# Reading side-chain replacements in a minibinder for a response regulator

Our target was a response regulator from Flavobacteriales.

Target sequence: MKKILIIDDEVNLRETIAEMLIYVGYDVFLAQDGAEGLQKTKEIIPDIIICDVMMPNTDGYGFMEQHIISEYAHIPVLLLSAKVEQKDEEYGLSLGVKAYIRKPFTFKELVGKIELYLSTS

Starting minibinder: QKKSFKELAENFKEFRELMRDLRSSGDKEELKKKYPDVDFDDDNIEKLREYFAKVIEFKLQEIQANQ

Folding the sequences together gives this model.
Amino acid sequence: MKKILIIDDEVNLRETIAEMLIYVGYDVFLAQDGAEGLQKTKEIIPDIIICDVMMPNTDGYGFMEQHIISEYAHIPVLLLSAKVEQKDEEYGLSLGVKAYIRKPFTFKELVGKIELYLSTS
Amino acid sequence: QKKSFKELAENFKEFRELMRDLRSSGDKEELKKKYPDVDFDDDNIEKLREYFAKVIEFKLQEIQANQ
């Protein structure tokens, strides 16, 4: 069973994403910000990470900055974002982000991206 | 006697627990004891899974629309 870590500070969205992914057969773990995300990555060693960009404390780019230099850098990361400017997208790609998922997204879009990058890791 | 899909969805927490138990359990007799008002016929269960997916999608869109 593939393991997914969801890093998002919005409780309702985080829980709803978790329920969708549990229903389709994933083992799902949660974190509320980038710092907890880094700790949970070490504890769980997920197969893929779904991380929101806008979070208090350590945001999605703060998470990626530490993730890419860690021993877990091989774990693919997808970022959730309401808006992606060209400069921010270029920076995320330079840090090794696999893809951006724009809000609002559908169930099919999220699962499709997860399946794509699980098969290429 | 048996609840409709709409009646099952009225309490989303309980509906979610049912769907998790359906996924994790191979013992229909244990499921029937825990959920006496659910029809565990294979065709009905498949339709229930499709319905649950639609409920989750609706909830996802509602949450995102309120942000």

All structures and binding effects here were computed, and only experiments could confirm them.

## 1. K59->H

One would expect the K59->H mutant to bind about as tightly as its parent, the starting design. On binder helix 4, the lysine only grazed target T16, and histidine did the same. There was apparently little to gain or lose in that exchange, and the parent stayed.

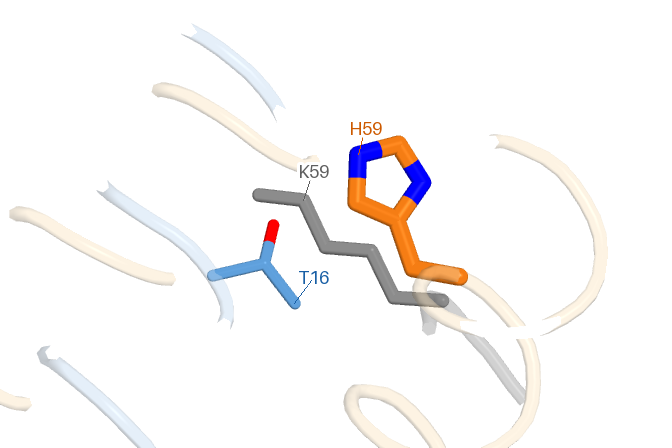
K59->H beside target T16, with the old side chain gray, the new one orange and the target blue. Each close-up shows one of several predicted models, with close polar atoms joined by dashes; the text goes by what most predictions agree on, which may be fewer bonds.

## 2. E57->S/L60->D

Predicted binding by E57->S/L60->D trailed that of the parent. On helix 4, E57 had rested against target T106 and hydrogen-bonded to the backbone of target F107, while L60 had nestled among target T16, M20, F105 and T106. The mutant could not be placed reliably and was dropped. A carboxylate probably suited those largely nonpolar surroundings poorly, although shortening residue 57 may also have mattered.

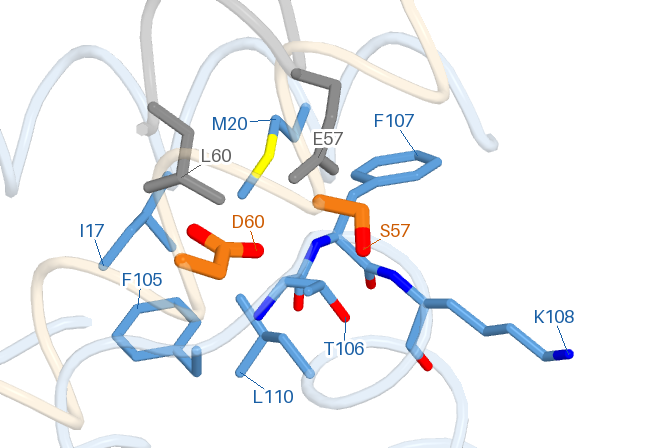
E57->S/L60->D laid onto the parent's pose, near target M20, F105, T106 and F107.

## 3. F52->R/I63->E

According to the prediction, F52->R/I63->E bound worse than the parent. Binder F52 had leaned on target Y23, and I63, farther along helix 4, on target N12, L13 and T16. Both replacements put a charge where a hydrophobic side chain had been packing, so either could explain why no dependable binding mode emerged. Neither was kept.

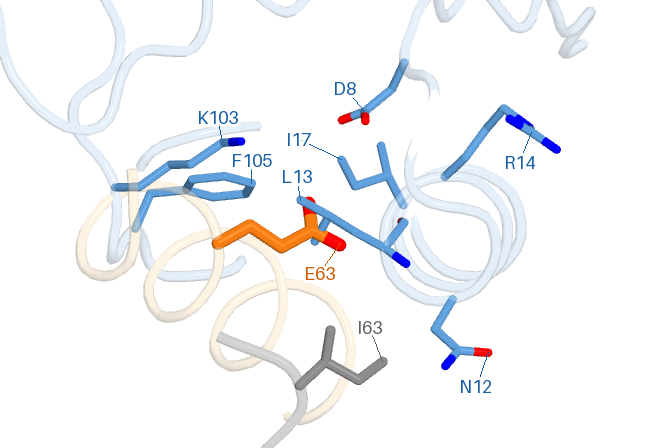
I63->E laid onto the parent's pose, near target N12, L13 and F105.

## 4. R23->Q/I63->V

For R23->Q/I63->V, computed binding was steady. R23, on binder helix 2, had hydrogen-bonded to the target backbone at I22, Y23 and V24; glutamine kept only the bond to Y23. Valine still touched target N12 and L13, but no longer T16.

Elsewhere, binder L60 picked up target F107 and binder Q67 reached target E10, while binder R20 let go of target I22. Perhaps the gains and losses balanced. The parent remained.

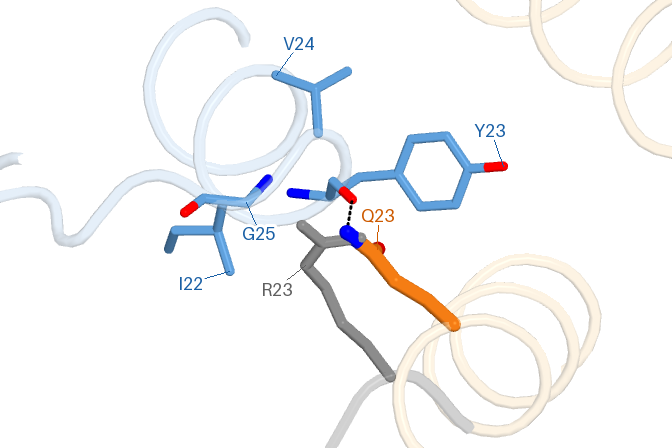
R23->Q beside target I22, Y23, V24 and G25.

## 5. L60->W

Given L60->W, the model expected diminished binding. Here we had position 60 on its own. Leucine had fitted between target T16, M20, F105 and T106, whereas tryptophan left the binder's placement uncertain. Both are hydrophobic, so the likely trouble was the size and shape of the indole ring. Leucine stayed.

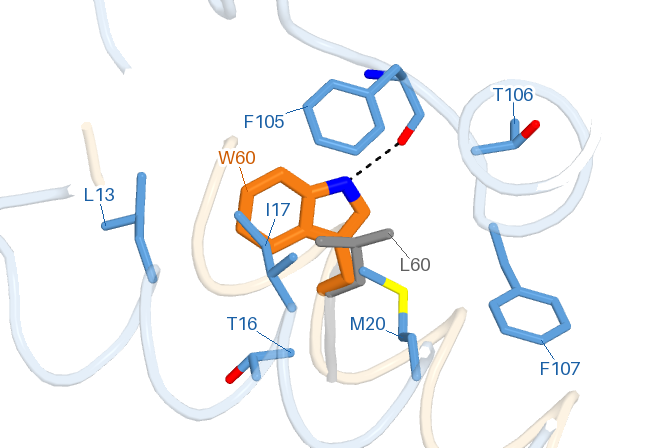
L60->W among target T16, M20, F105 and T106.

## 6. I56->W/E57->Y

One would expect I56->W/E57->Y to bind more weakly than the parent. Binder I56 had lain against target M20, and its neighbor E57 had engaged target T106 and the F107 backbone. With the aromatic pair, no convincing complex appeared, and the mutant was set aside. Crowding and loss of the glutamate's hydrogen bond were both plausible causes.

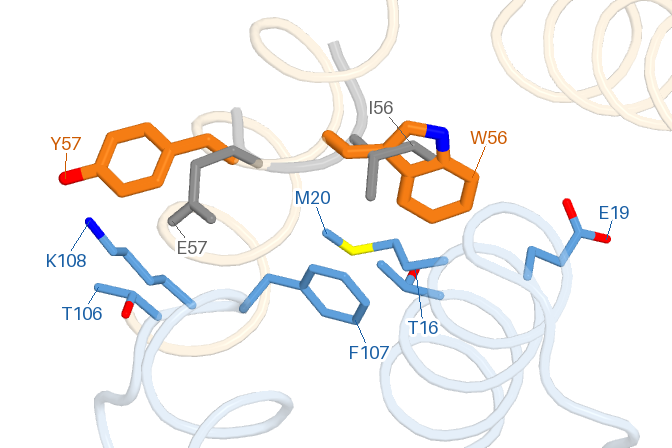
I56->W/E57->Y near target E19, M20, T106 and F107.

## 7. F5->L/R23->L

Modelled binding by F5->L/R23->L fell short of the parent's. F5, on binder helix 1, had no lasting contact with the target, while R23 had bonded to the target backbone from I22 to V24. A leucine side chain cannot make such bonds, which might explain the mutant's ill-defined position, but an effect of F5->L on the binder's fold was also possible. Both replacements were discarded.

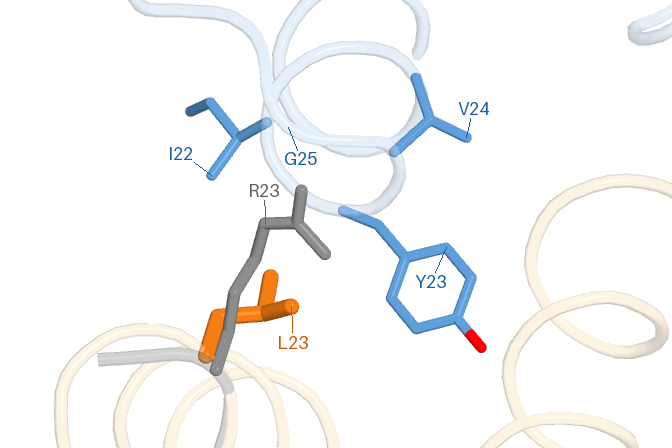
R23->L laid onto the parent's pose, beside target I22 through G25.

## 8. F52->Y/Q64->Y

The prediction had F52->Y/Q64->Y binding worse than the parent. Binder F52 had touched target Y23; Q64, near the end of helix 4, had sat against target P104 and F105 and hydrogen-bonded to the latter's backbone. One replacement added a hydroxyl, and the other exchanged an amide for a phenol. Without a trustworthy structure, the contacts could not tell us which hurt. The parent stood.

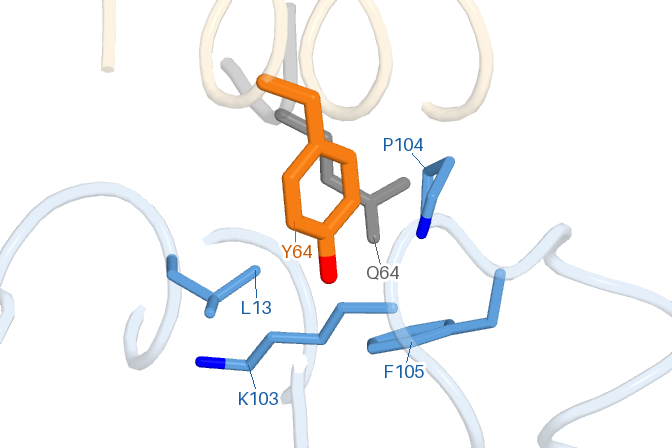
Q64->Y near target L13, K103, P104 and F105.

## 9. I56->L

For I56->L, predicted binding was higher. Isoleucine had touched target M20; leucine kept that contact and also reached target E19, although binder R20 slipped away from target I22. Notice how small this change was: the same atoms, with the branch one carbon farther out. That shape may have fitted the surface better, and leucine also tends to favor helices. This mutant became the parent.

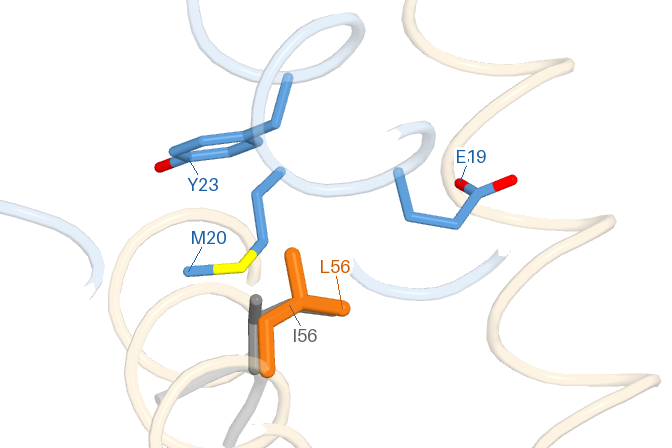
I56->L beside target E19, M20 and Y23.

## 10. R23->L

Given R23->L alone, the model expected greatly diminished binding. In the new parent, R23 had touched target I22 and G25 and donated a hydrogen bond to the I22 backbone. With leucine, the binder found no reliable seat, so arginine stayed.

Recall that glutamine had been tolerated here in mutant 4, where it kept a backbone bond. Together, these results suggested that the target's carbonyls in this spot called for a hydrogen-bond donor.

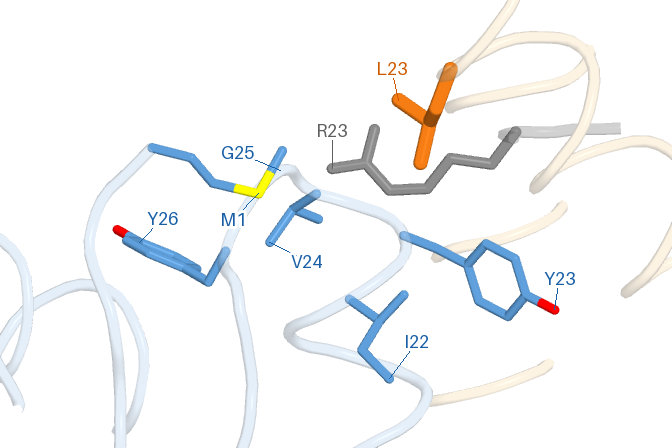
R23->L near target I22, Y23, V24 and G25.

## 11. E29->K/K59->R

One would expect E29->K/K59->R to bind more tightly than the parent. Binder K59 had simply rested on target T16, whereas arginine added hydrogen bonds to target N12 and T16. Some contacts disappeared: binder R20's packing with target E19, binder R23's bond to target I22, and binder E57's packing with target T106.

Position 29, on helix 3, made no consistent target contact before or after. Arginine was thus the more obvious explanation, though the charge reversal at 29 could have contributed. Both were carried into the new parent.

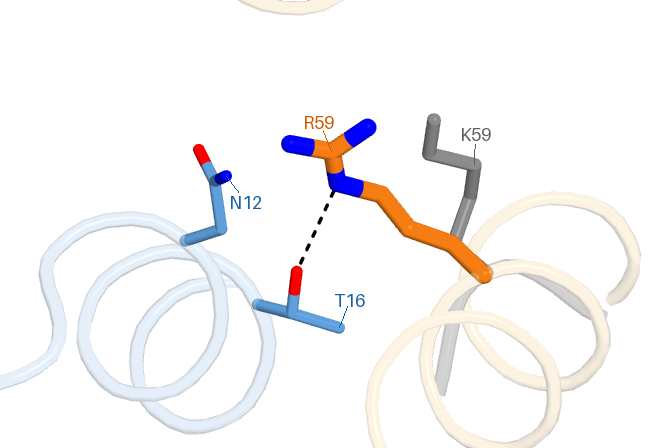
K59->R beside target N12 and T16.

## 12. Q64->I/Q67->W

Computed binding by Q64->I/Q67->W lagged far behind the parent's. Isoleucine touched target K103, P104 and F105 but gave up glutamine's bond to the F105 backbone. At the binder's tail, Q67 had only brushed the target; tryptophan lay against target L13, L80, S81 and K103. Both new residues bonded to K103 through their backbones, and binder L60 shifted from target T106 to F107.

So added contacts were no guarantee of improvement, and they did not readily explain a loss this large. The mutant was dropped.

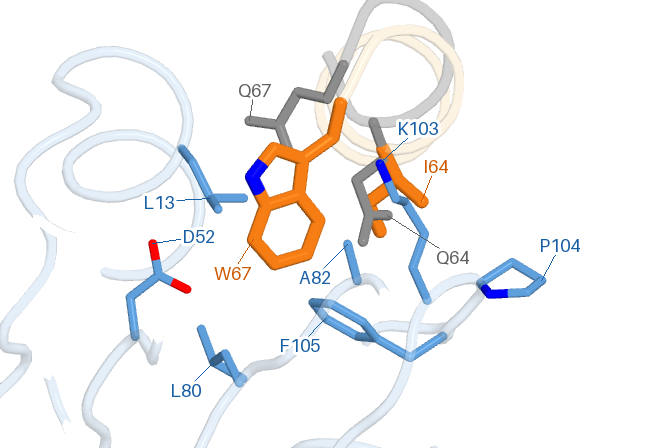
Q64->I/Q67->W near target L13, L80, K103, P104 and F105.

## 13. F52->W/R59->H

According to the prediction, F52->W/R59->H bound much like the parent, which stayed. Binder F52 by now lay against target E19, and tryptophan did likewise. Histidine still touched target T16 but lost arginine's hydrogen bonds. Meanwhile, binder R49, E57 and I63 gained packing with target Y23, T106 and T16, respectively. The replacements may have offset each other, or each may have mattered little.

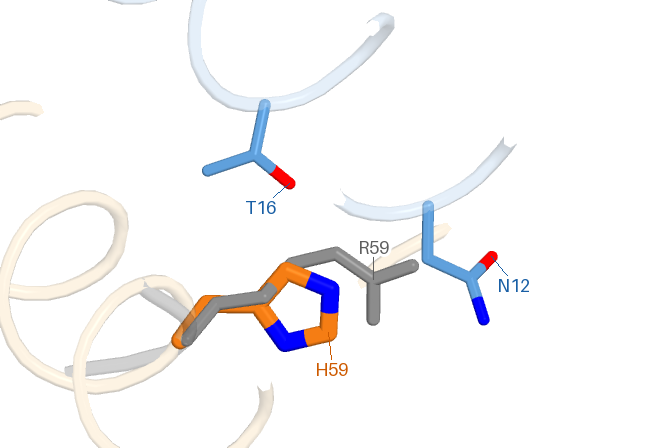
R59->H beside target N12 and T16.

## 14. R16->K

For R16->K, modelled binding held steady. On binder helix 2, either side chain formed a salt bridge with target E15 and leaned on target E19. Lysine also packed against E15, which gained a contact with binder F12 and a salt bridge with binder R59. Either positive charge seemed to serve this acidic patch, and the parent kept R16.

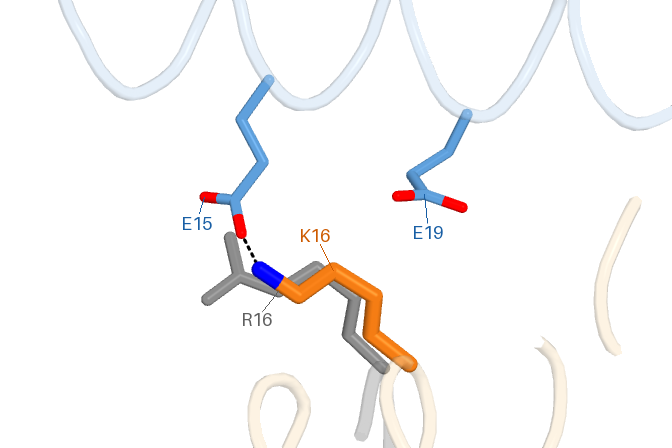
R16->K beside target E15 and E19.

## 15. F52->W/Q64->F

Given F52->W/Q64->F, the model expected greatly improved binding. Tryptophan extended position 52's reach from target E19 to Y23 as well. F64 gave up the bond to the target F105 backbone, but kept contact with P104 and F105 and added target L13 and K103. Binder R23 regained its bond to target I22, the backbone of binder R49 bonded to target Y23, and binder E57 settled back against target T106.

Broader nonpolar packing plausibly outweighed the lost bond. Tyrosine and isoleucine at 64 had appeared in losing mutants, perhaps because this patch preferred a flat ring without a hydroxyl. Each came with a different partner, however, so we could not separate the effects. This pair went forward together.

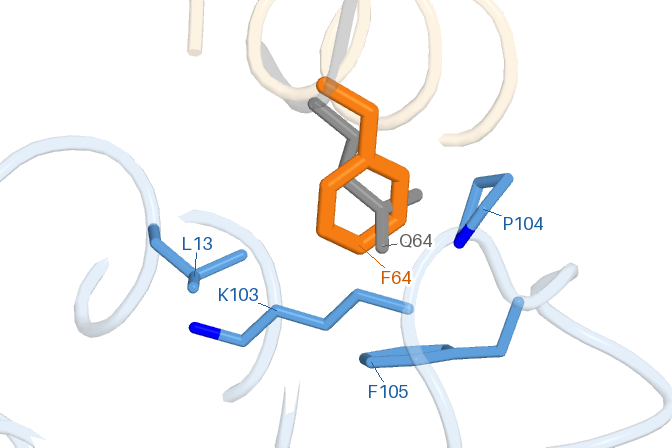
Q64->F among target L13, K103, P104 and F105.

## 16. E57->L/R59->L

One would expect E57->L/R59->L to bind far more weakly than the parent. Leucine at 57 touched target M20 in place of T106 and lost the bond to the F107 backbone. Leucine at 59 hardly reached target T16, forfeiting arginine's hydrogen bonds to target N12 and T16 and its salt bridge with E15.

Binder L60 also lost target F105 and T106, and binder Q61 lost its bond to the F105 backbone, though binder I63 gained target T16. One or both polar residues had probably helped position helix 4. The parent was retained.

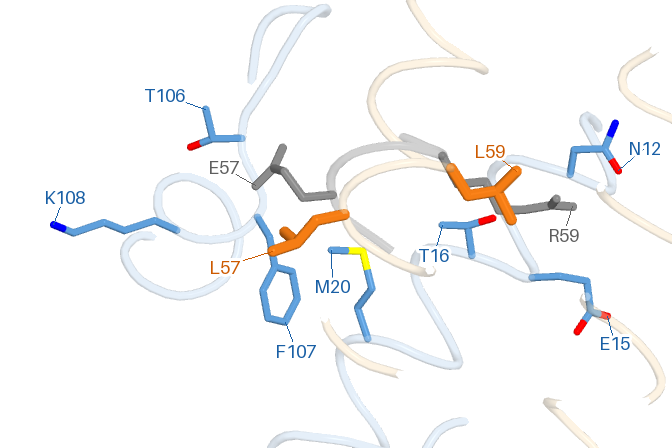
E57->L/R59->L near target N12, E15, T16, M20, T106 and F107.

## What this target wanted from a binder

The best design was mutant 15, carrying E29->K/F52->W/I56->L/K59->R/Q64->F, and it was predicted to bind far better than the start.

Final sequence: QKKSFKELAENFKEFRELMRDLRSSGDKKELKKKYPDVDFDDDNIEKLREYWAKVLEFRLQEIFANQ

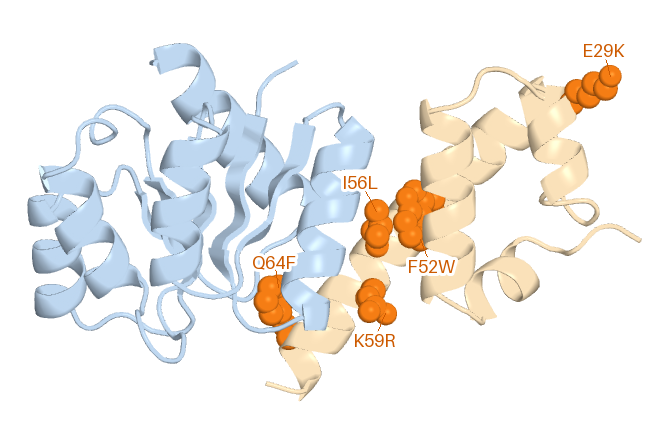
The whole final complex, with the target pale blue, the binder pale orange and side chains that differ from the start as orange spheres.

The predictions favored a well-fitted hydrophobic face on binder helix 4: leucines at 56 and 60 against target M20, and isoleucine or perhaps valine at 63 against target L13. They also favored, as a pair, W52 against target E19 and Y23 and F64 against target L13 and the K103 to F105 loop.

Around that face, they favored polar anchors. Binder E57 and Q61 held the target loop's backbone, although Q61 was never varied, and binder R59 reached target N12, E15 and T16. On helix 2, they favored a hydrogen-bond donor at 23 and accepted either arginine or lysine at 16.

The clearest things to avoid, each tested alone, were tryptophan at 60 and leucine at 23. Paired replacements also argued against putting charges into the hydrophobic face, large aromatics at 56 and 57, leucines at 57 and 59, tyrosines at 52 and 64, or isoleucine at 64 with tryptophan at 67.